Interviewer: How does a small helical binder grip a surface that mixes exposed aromatic rings with charged and hydroxyl groups? That is the problem posed by this DUF1214 domain-containing protein from Ruminococcus.

The target sequence: MIQDSAYVVAAADDSGAPLESRNRYRLHIPADGYPHASVFWSITLYGEPSKYLVPNPIGRFKINTYDLQDGSVEKNPDGSLDIFISADESEEELARKNWLPAPKTEEHFSLALRVYTPDEQTIRGEWEPPVLERI

The starting 68-residue minibinder: DPLYELYEIILDGLGKVPAEEFKGFLKKYKNLSDEVWEKLFKMLEKQPAVPESILDKVKKILKEIVNQ

Here is the predicted structure of the unmutated complex.
């Protein structure tokens, strides 16, 4: 069976500023805001301009549906998810567990959110993707 | 650009994604020319974050799809 995906790329935060590797960011997915993927969804971080995956101490390049399923990342008690993006690991327990490392060797990065076998709402742009907040 | 799209899909599929579900998303690209596939493998080989053993696994999966 041939299957399709849809994607959204973020290279700016919620104020429109470029994503800078020296900053700290939070990506919040509300409990009812998860991508509508019948197979899976993935949030992958790329260094910019290289477009490479980012080498990091924990070997994490993305957070996807399976990371939630096996407990590698932890939902909030209300079912929402916070992903924390920074070049350095946080001392806060949740931010450390849900860490998606930013580059140390590139000034900028982007996030690609890809939805594997999306529903019609997602294809039509009626699902709102999460937005990065600088923290 | 189908080259960068396929590049991203392959990188998303590394690790925990079940192989049969992953192959389903790659079949769309099975008719790309050998030149495009070779360029893609060169791009994947330059990935500093991806071990060679994982690249060999990806090449094997893509070869199976192309030979169908």
């Amino acid at each position: 069976m041939i299957q399709d995906s849809a994607y959204v790329v973020a290279a700016a935060d919620d104020s429109g500023a470029p994503l800078e590797s020296r900053n700290r960011y939070r990506l919040h997915i509300p409990a009812d805001g998860y991508p509508h993927a019948s197979v899976f969804w993935s949030i992958t971080l790329y260094g910019e301009p290289s477009k490479y995956l980012v080498p990091n101490p924990i070997g994490r390049f993305k957070i996807n549906t399976y990371d939630l399923q096996d407990g590698s990342v932890e939902k909030n008690p209300d079912g929402s998810l916070d992903i924390f993006i920074s070049a350095d690991e946080s001392e806060e327990e949740l931010a450390r567990k849900n860490w998606l490392p930013a580059p140390k060797t590139e000034e900028h990065f982007s996030l690609a959110l890809r939805v594997y076998t999306p529903d019609e709402q997602t294809i039509r742009g009626e699902w709102e993707p999460p937005v990065l907040e600088r923290i | 650009d189908p080259l960068y799209e396929l590049y991203e899909i392959i990188l998303d599929g590394l690790g925990k994604v079940p192989a049969e579900e992953f192959k389903g998303f790659l079949k769309k690209y099975k008719n790309l020319s050998d030149e495009v596939w070779e360029k893609l493998f060169k791009m994947l080989e330059k990935q500093p974050a991806v071990p060679e053993s994982i690249l060999d696994k990806v090449k094997k999966i893509l070869k199976e799809i192309v030979n169908q």

Designer: It must cover the rings while giving buried polar groups partners. All structures and outcomes here are computed predictions, judged at the interface, rather than measurements. Each mutant is compared with the parent, the best binder so far.

Interviewer: Take L14I with F25Y. The binder's loop residue Leu14 makes a backbone hydrogen bond to target Lys62, and Phe25, in helix 2, rests against target Gln3, Asp4, Val39 and Tyr116.

Designer: Predicted affinity rises, and this becomes the parent. Ile14 keeps the backbone bond. Tyr25 keeps the ring contacts and adds a hydrogen bond to target Thr117, a plausible gain, though the edits aren't separated.

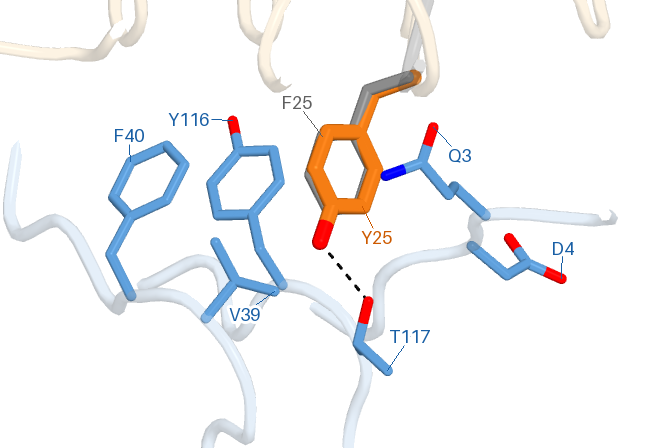
F25Y beside target Gln3, Asp4 and Thr117, with the old side chain gray, the new orange and target residues blue. In every panel, a dashed line is a polar contact in that particular model; the text goes by what most predictions agree on, which may be fewer bonds.

Interviewer: What about I9A with Y25N? Ile9, in binder helix 1, leans on target Arg114 and Tyr116, while Tyr25 makes those helix 2 contacts.

Designer: This mutant is far inferior by the score, with no reliable placement on the target. Shrinking both side chains probably removes too much nonpolar surface.

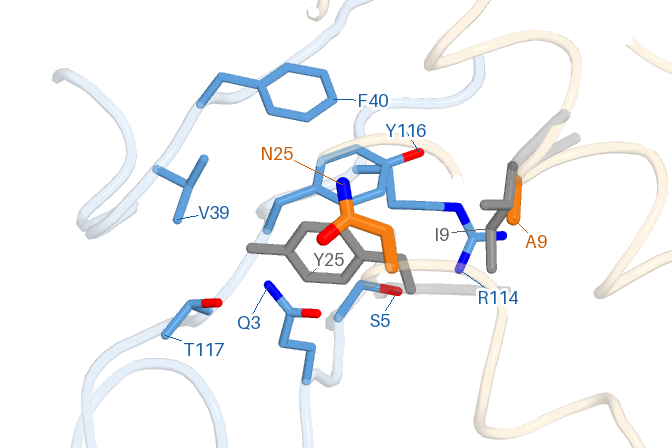
Y25N and I9A, overlaid on the parent's pose, near target Phe40, Arg114 and Tyr116.

Interviewer: And E5D with I9L? Binder Glu5, also in helix 1, forms a salt bridge with target Arg114, which Ile9 touches too.

Designer: The modelled interface deteriorates sharply, leaving no trustworthy pose. The shorter aspartate may fall short of the arginine, but either edit could be responsible.

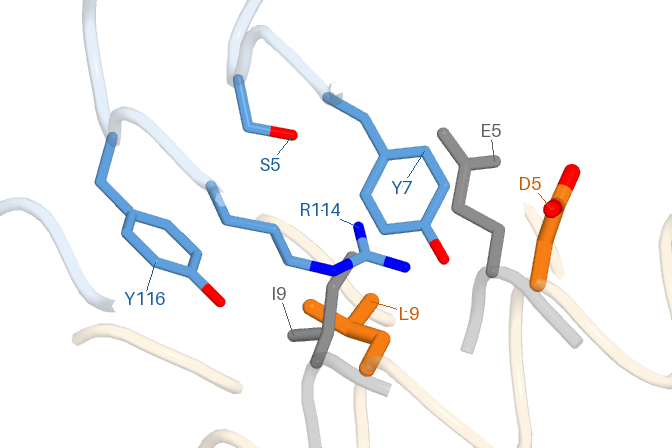
I9L and E5D near target Arg114 and Tyr116.

Interviewer: Consider E5Q, K28V and Q47Y. Besides Glu5's bridge, binder Lys28 pairs with target Asp4, and loop residue Gln47 touches target Tyr52 and bonds to the Leu53 backbone.

Designer: Predicted affinity falls steeply, and the binding arrangement is uncertain. Removing charges from salt bridges while replacing a small amide with a ring offers several possible causes.

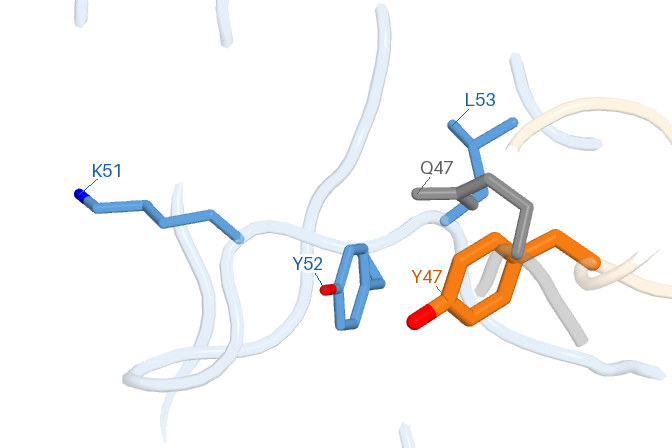
Q47Y beside target Lys51, Tyr52 and Leu53.

Interviewer: Suppose I9L comes with K27E. Ile9 touches target Arg114 and Tyr116; binder Lys27, in helix 2, has no lasting partner.

Designer: The score is essentially unchanged, so the parent stays. Leu9 touches the same residues, and Glu27 remains free of the target. Leucine seems tolerable, which casts suspicion on E5D in the earlier pairing.

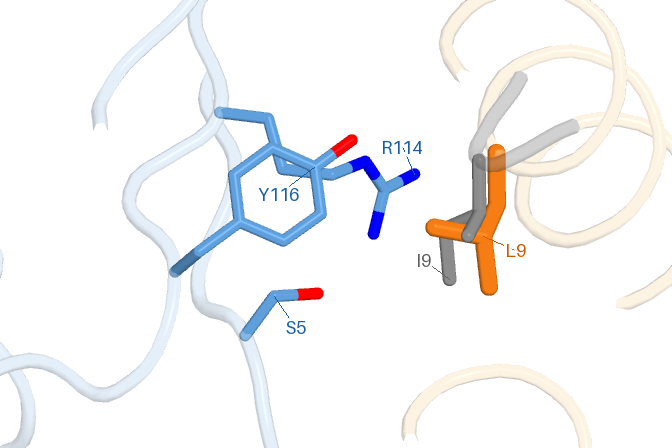
I9L near target Ser5, Arg114 and Tyr116.

Interviewer: How about W37L and K39E in binder helix 3, with I61M in helix 4? None of the old residues consistently touches the target.

Designer: The modelled interface improves, and all three carry forward. The new residues don't engage the target either. Elsewhere binder Glu8 gains a hydrogen bond to target Tyr7, while binder Lys28 loses its salt bridge. A subtle adjustment of the fold is possible, but the contacts don't explain the gain.

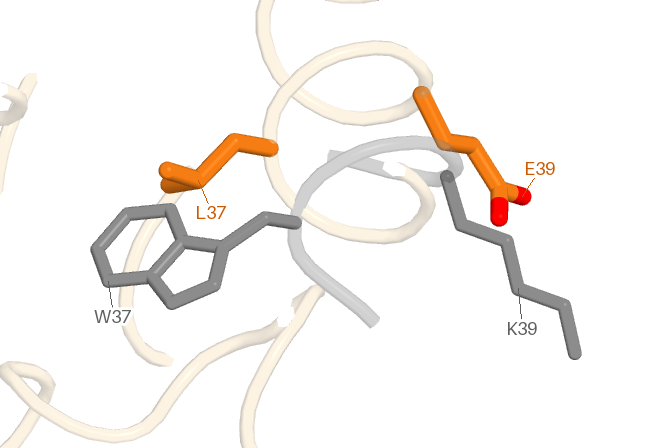
W37L and K39E, with no target residue close enough to draw.

Interviewer: Take D1G with E8H. Binder Asp1 has no regular partner. Glu8, in helix 1, bridges to target Arg114, bonds to target Tyr7 and touches Tyr46.

Designer: It is much inferior by the score. His8 bonds to target Tyr46 and rests against Arg114, but the salt bridge goes, as does binder Ile9's contact with that arginine. The new contacts apparently fail to compensate in this setting.

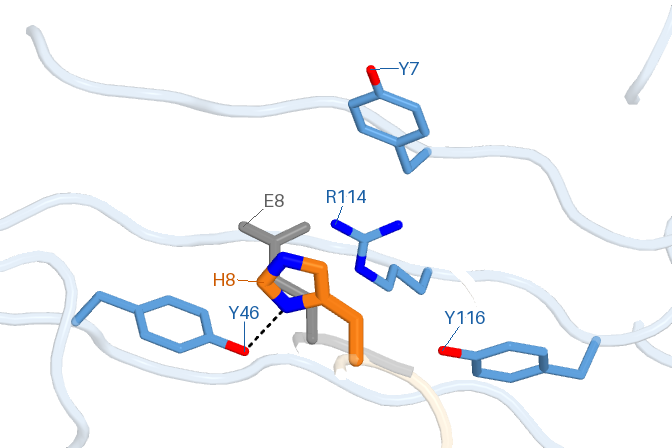
E8H among target Tyr7, Tyr46, Arg114 and Tyr116.

Interviewer: And Y4E with E21Q? Binder Tyr4, in helix 1, lies against target Lys51, and Glu21, in helix 2, against target Val39.

Designer: Predicted affinity drops a long way. Gln21 keeps its contact and bonds to target Tyr66, but Glu4 finds no stable partner despite its complementary charge. Losing the ring may loosen that end of the helix.

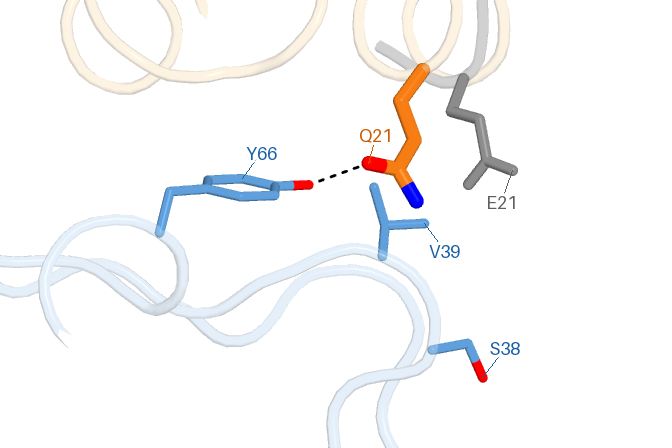
E21Q near target Ser38, Val39 and Tyr66.

Interviewer: What of Y4F, I14S and K16G? Binder Tyr4 and Ile14 meet target Lys51 and Lys62, respectively. Loop residue Lys16 touches target Tyr66, bridges to Asp67 and Asp70, and bonds to Ser72.

Designer: The modelled interface deteriorates badly, with no dependable pose. Glycine cannot serve that acidic patch, and both loop edits probably add flexibility, though no edit is isolated.

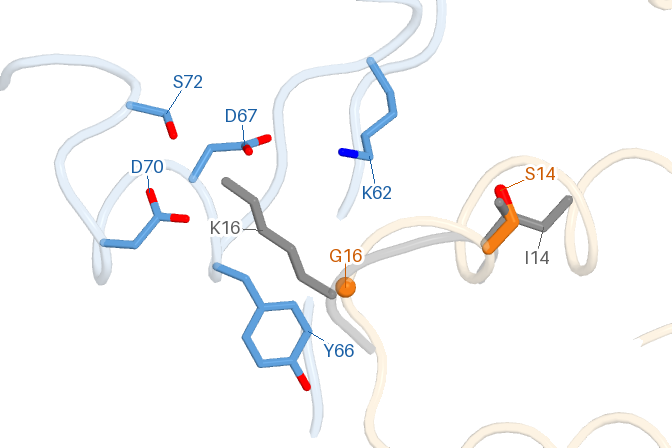
K16G and I14S near target Lys62, Asp67 and Asp70.

Interviewer: Suppose L6A accompanies E8H. Binder Leu6, in helix 1, makes no persistent target contact, and Glu8 holds target Arg114, Tyr7 and Tyr46.

Designer: By the score, this is far inferior. Ala6 makes no contact, and His8 only leans on the arginine. Binder Asp12 loses its bond to target Ser42. Trimming Leu6 might weaken the helix's support just as the salt bridge disappears.

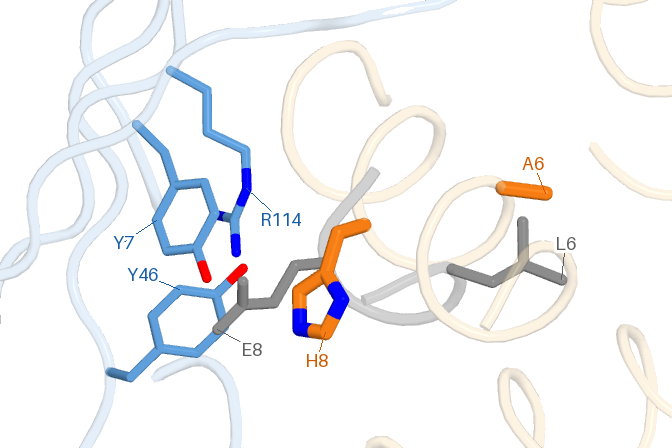
E8H and L6A with target Tyr7, Tyr46 and Arg114.

Interviewer: Consider Y25R with K46R. Binder Tyr25 now bonds to target Gln3 and Thr117 and touches Asp4 and Tyr116. Lys46, in binder helix 3, grazes target Tyr52.

Designer: There is a large fall in predicted affinity, and no convincing placement. A flexible cation is probably a poor substitute for the ring, although K46R may contribute.

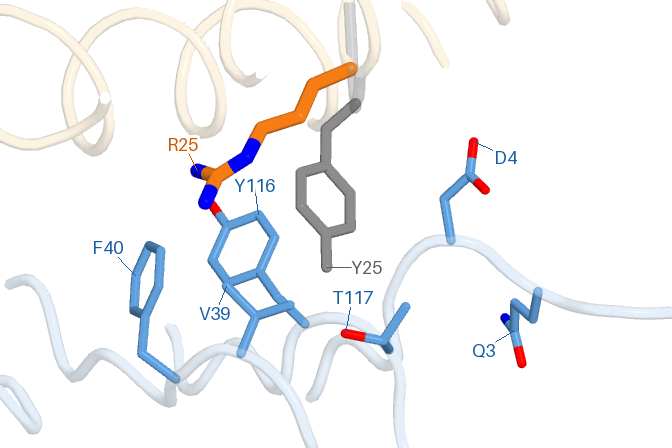
Y25R near target Gln3, Asp4, Tyr116 and Thr117.

Interviewer: What about D12T with K16V? Binder Asp12, in helix 1, bonds to target Ser42, Thr44, Tyr116 and Lys62, and bridges to Arg114. Lys16 serves the acidic patch.

Designer: The modelled interface deteriorates greatly. Thr12 keeps only the Tyr116 hydrogen bond, and Val16 settles against target Phe40 and Tyr66. Nonpolar contact apparently cannot replace these charged networks.

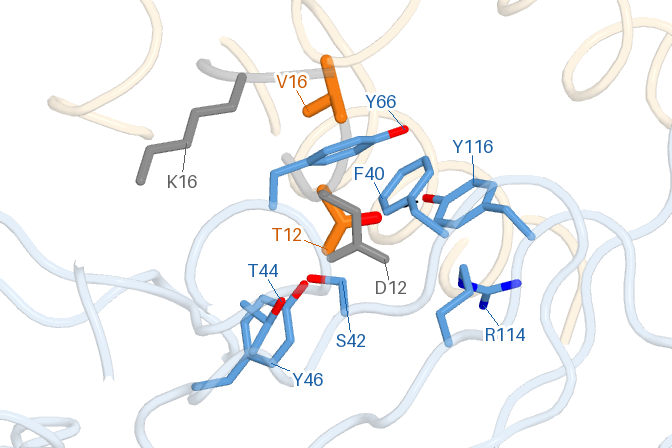
D12T and K16V near target Phe40, Ser42, Thr44 and Tyr116.

Interviewer: And E8A with D12E? Both original binder acids pair with target Arg114, and Asp12 also holds that hydroxyl cluster.

Designer: The mutant is far inferior by the score, and its pose is unresolved. Glutamate keeps the charge, but its extra length may misalign the hydrogen bonds, while alanine abandons the arginine.

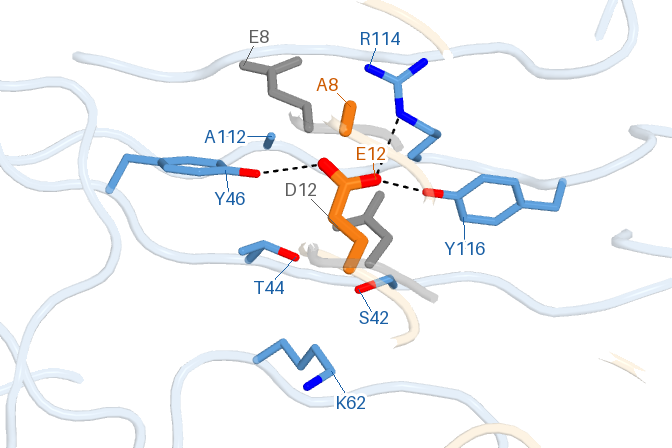
D12E and E8A near target Ser42, Thr44 and Arg114.

Interviewer: Take Y7F with Y25L. Binder Tyr7, in helix 1, touches target Tyr46 and bonds to the Lys51 backbone. Tyr25 bonds to target Gln3 and Thr117.

Designer: Predicted affinity falls heavily. Phe7 loses its hold, and Leu25 rests on target Phe40 and Tyr116 without hydrogen bonds. The missing hydroxyls may matter, as may the ring at 25.

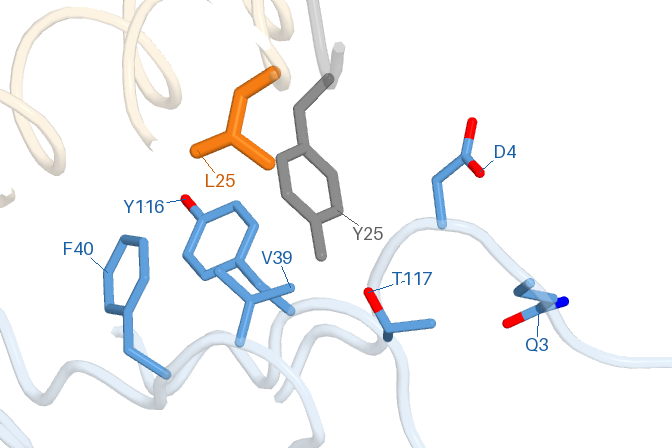
Y25L near target Phe40, Tyr116 and Thr117.

Interviewer: How about Q47N with A49V? In the binder loop, Gln47 meets target Tyr52 and the Leu53 backbone, and Ala49 touches target Phe61.

Designer: The score holds about level, and the parent stays. Asn47 touches target Tyr52 and Leu53 but loses the hydrogen bond, while Val49 reaches Leu53, Pro55 and Phe61. Added nonpolar contact may offset that loss.

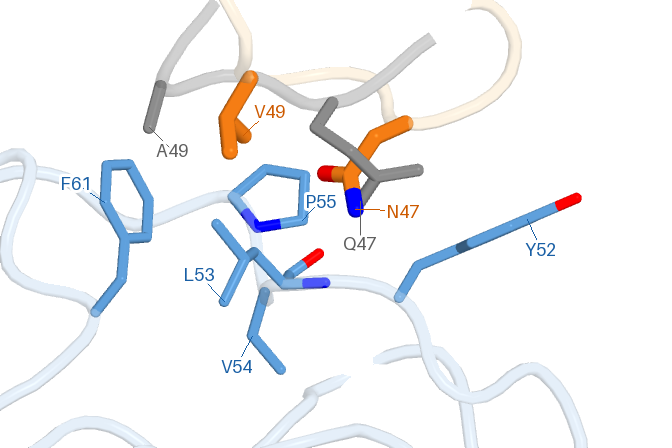
A49V and Q47N beside target Tyr52, Leu53, Pro55 and Phe61.

Interviewer: Suppose E8H comes with I9L. Binder Glu8 engages target Arg114, Tyr7 and Tyr46, and Ile9 now touches only Arg114.

Designer: The mutant is superior by the score and becomes the parent. His8 lies against the arginine, Leu9 reaches target Ile2, Phe40 and Tyr116, and both backbones bond to Tyr116. Binder Tyr7 loses its bond to target Lys51. Neither edit brought a gain with other partners, so I infer that together they seat the helix differently.

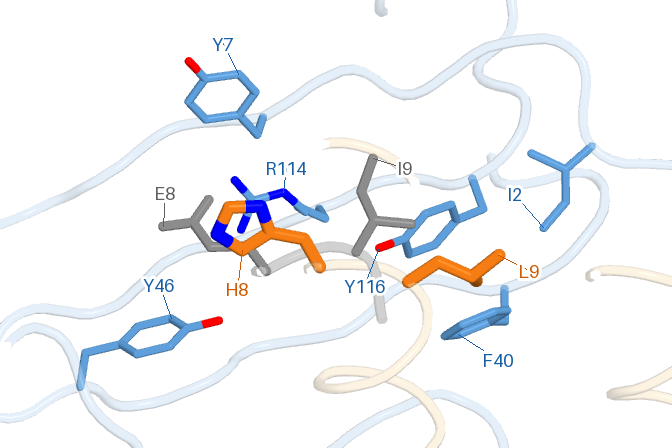
E8H and I9L among target Ile2, Phe40, Arg114 and Tyr116.

Interviewer: What of G13L, Q47V and A49W? Gly13, in binder helix 1, skims target Phe40 and Lys62. Gln47 meets target Tyr52 and Leu53, and Ala49 touches Leu53, Pro55 and Phe61.

Designer: The modelled interface deteriorates severely, and no pose is credible. Leucine and tryptophan may crowd tight spaces, and valine's side chain cannot hydrogen-bond.

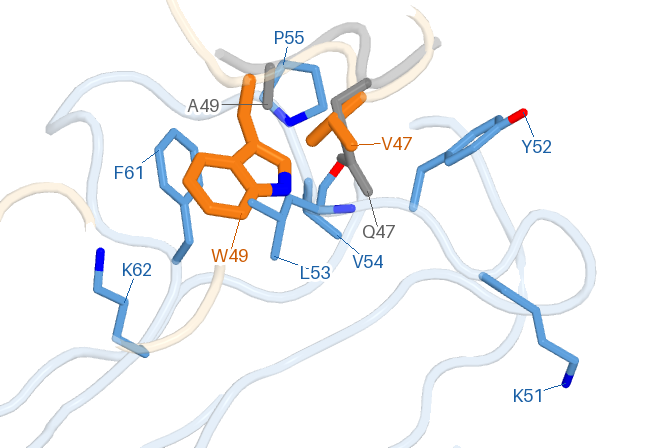
A49W and Q47V, overlaid on the parent's pose, near target Tyr52, Pro55 and Phe61.

Interviewer: Consider L11Q, K16E and E21Y. Leu11, in binder helix 1, covers target Tyr46 and Leu53. Lys16 pairs with target Asp67 and Asp70, and Glu21 bonds to target Tyr66.

Designer: Predicted affinity falls markedly, and the binder shifts. Gln11 bonds to target Tyr46, Glu16 turns to target Lys62, and Tyr21 just brushes target Gln3. Repulsion from the acidic patch plausibly contributes.

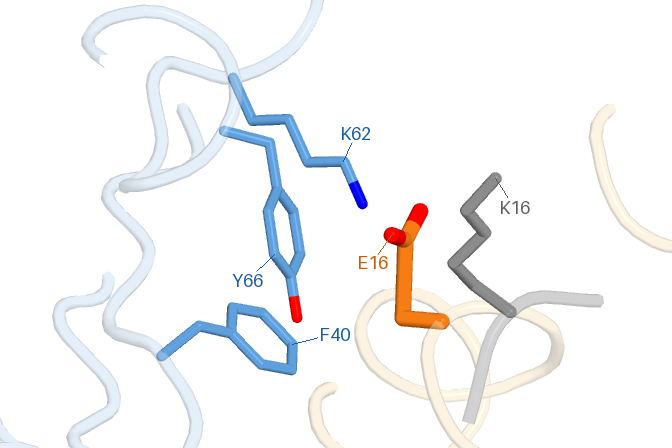
K16E near target Phe40, Lys62 and Tyr66, with the old binder overlaid on the new pose.

Interviewer: And E21L with K46R? Binder Glu21 bonds to target Tyr66, and Lys46 rests against target Tyr52.

Designer: It is greatly inferior by the score. Arg46 keeps its contact, but Leu21 touches target Val39 instead of Tyr66. The lost hydrogen bond may matter, though Gln21 made one in another poor mutant, and K46R is never isolated.

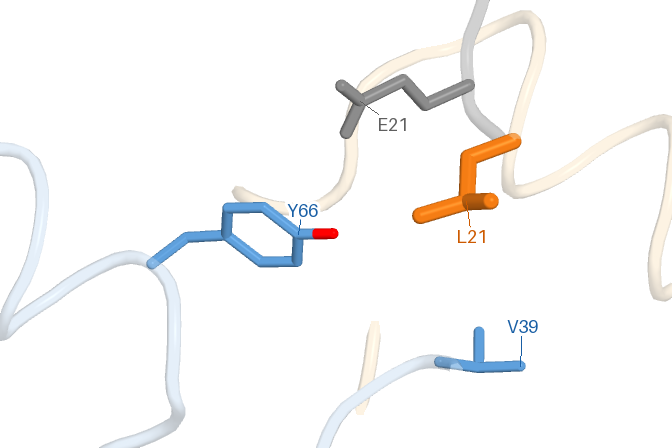
E21L beside target Val39 and Tyr66.

Interviewer: Which design comes out best overall?

Designer: The one carrying E8H, I9L, L14I, F25Y, W37L, K39E and I61M. It is far superior to the start by the score, with a confidently predicted interface.

Its sequence: DPLYELYHLILDGIGKVPAEEFKGYLKKYKNLSDEVLEELFKMLEKQPAVPESILDKVKKMLKEIVNQ

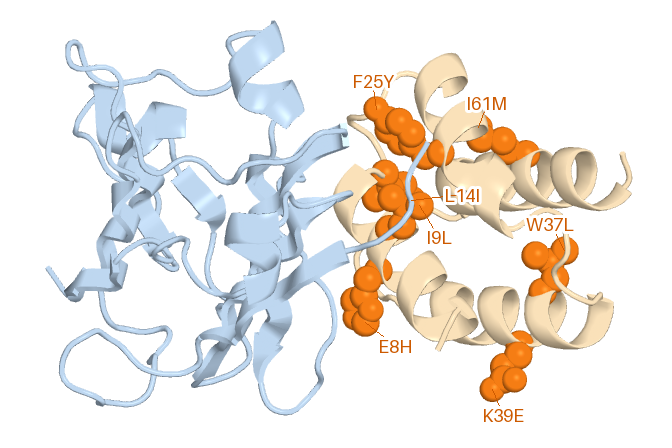
The final complex, with the target pale blue, the binder pale orange and side chains changed from the start as orange spheres.

Interviewer: So what does this target want from a binder?

Designer: The predictions favor a first helix laid across the target's strands. Binder His8 and Leu9 work as a pair around target Arg114, Phe40 and Tyr116. Leu11 supplies nonpolar cover for target Tyr46 and Leu53, and the short acid Asp12 bonds to target Thr44 and Tyr116.

Beyond that helix, they favor a cation at binder position 16 for target Asp67 and Asp70, glutamate at 21 for target Tyr66, and tyrosine at 25, whose ring ends up against target Ile2, Val39 and Phe40, with a hydrogen bond to Tyr66. The binder loop at 47 to 49 suits an amide and modest nonpolar side chains against target Tyr52, Leu53, Pro55 and Phe61.

Because the edits come in groups, the cautions are inferences. The predictions argue against removing or reversing the charge at binder position 16, replacing Asp12, losing the ring at 25, adding large side chains at 13 and 49, and introducing His8 without Leu9.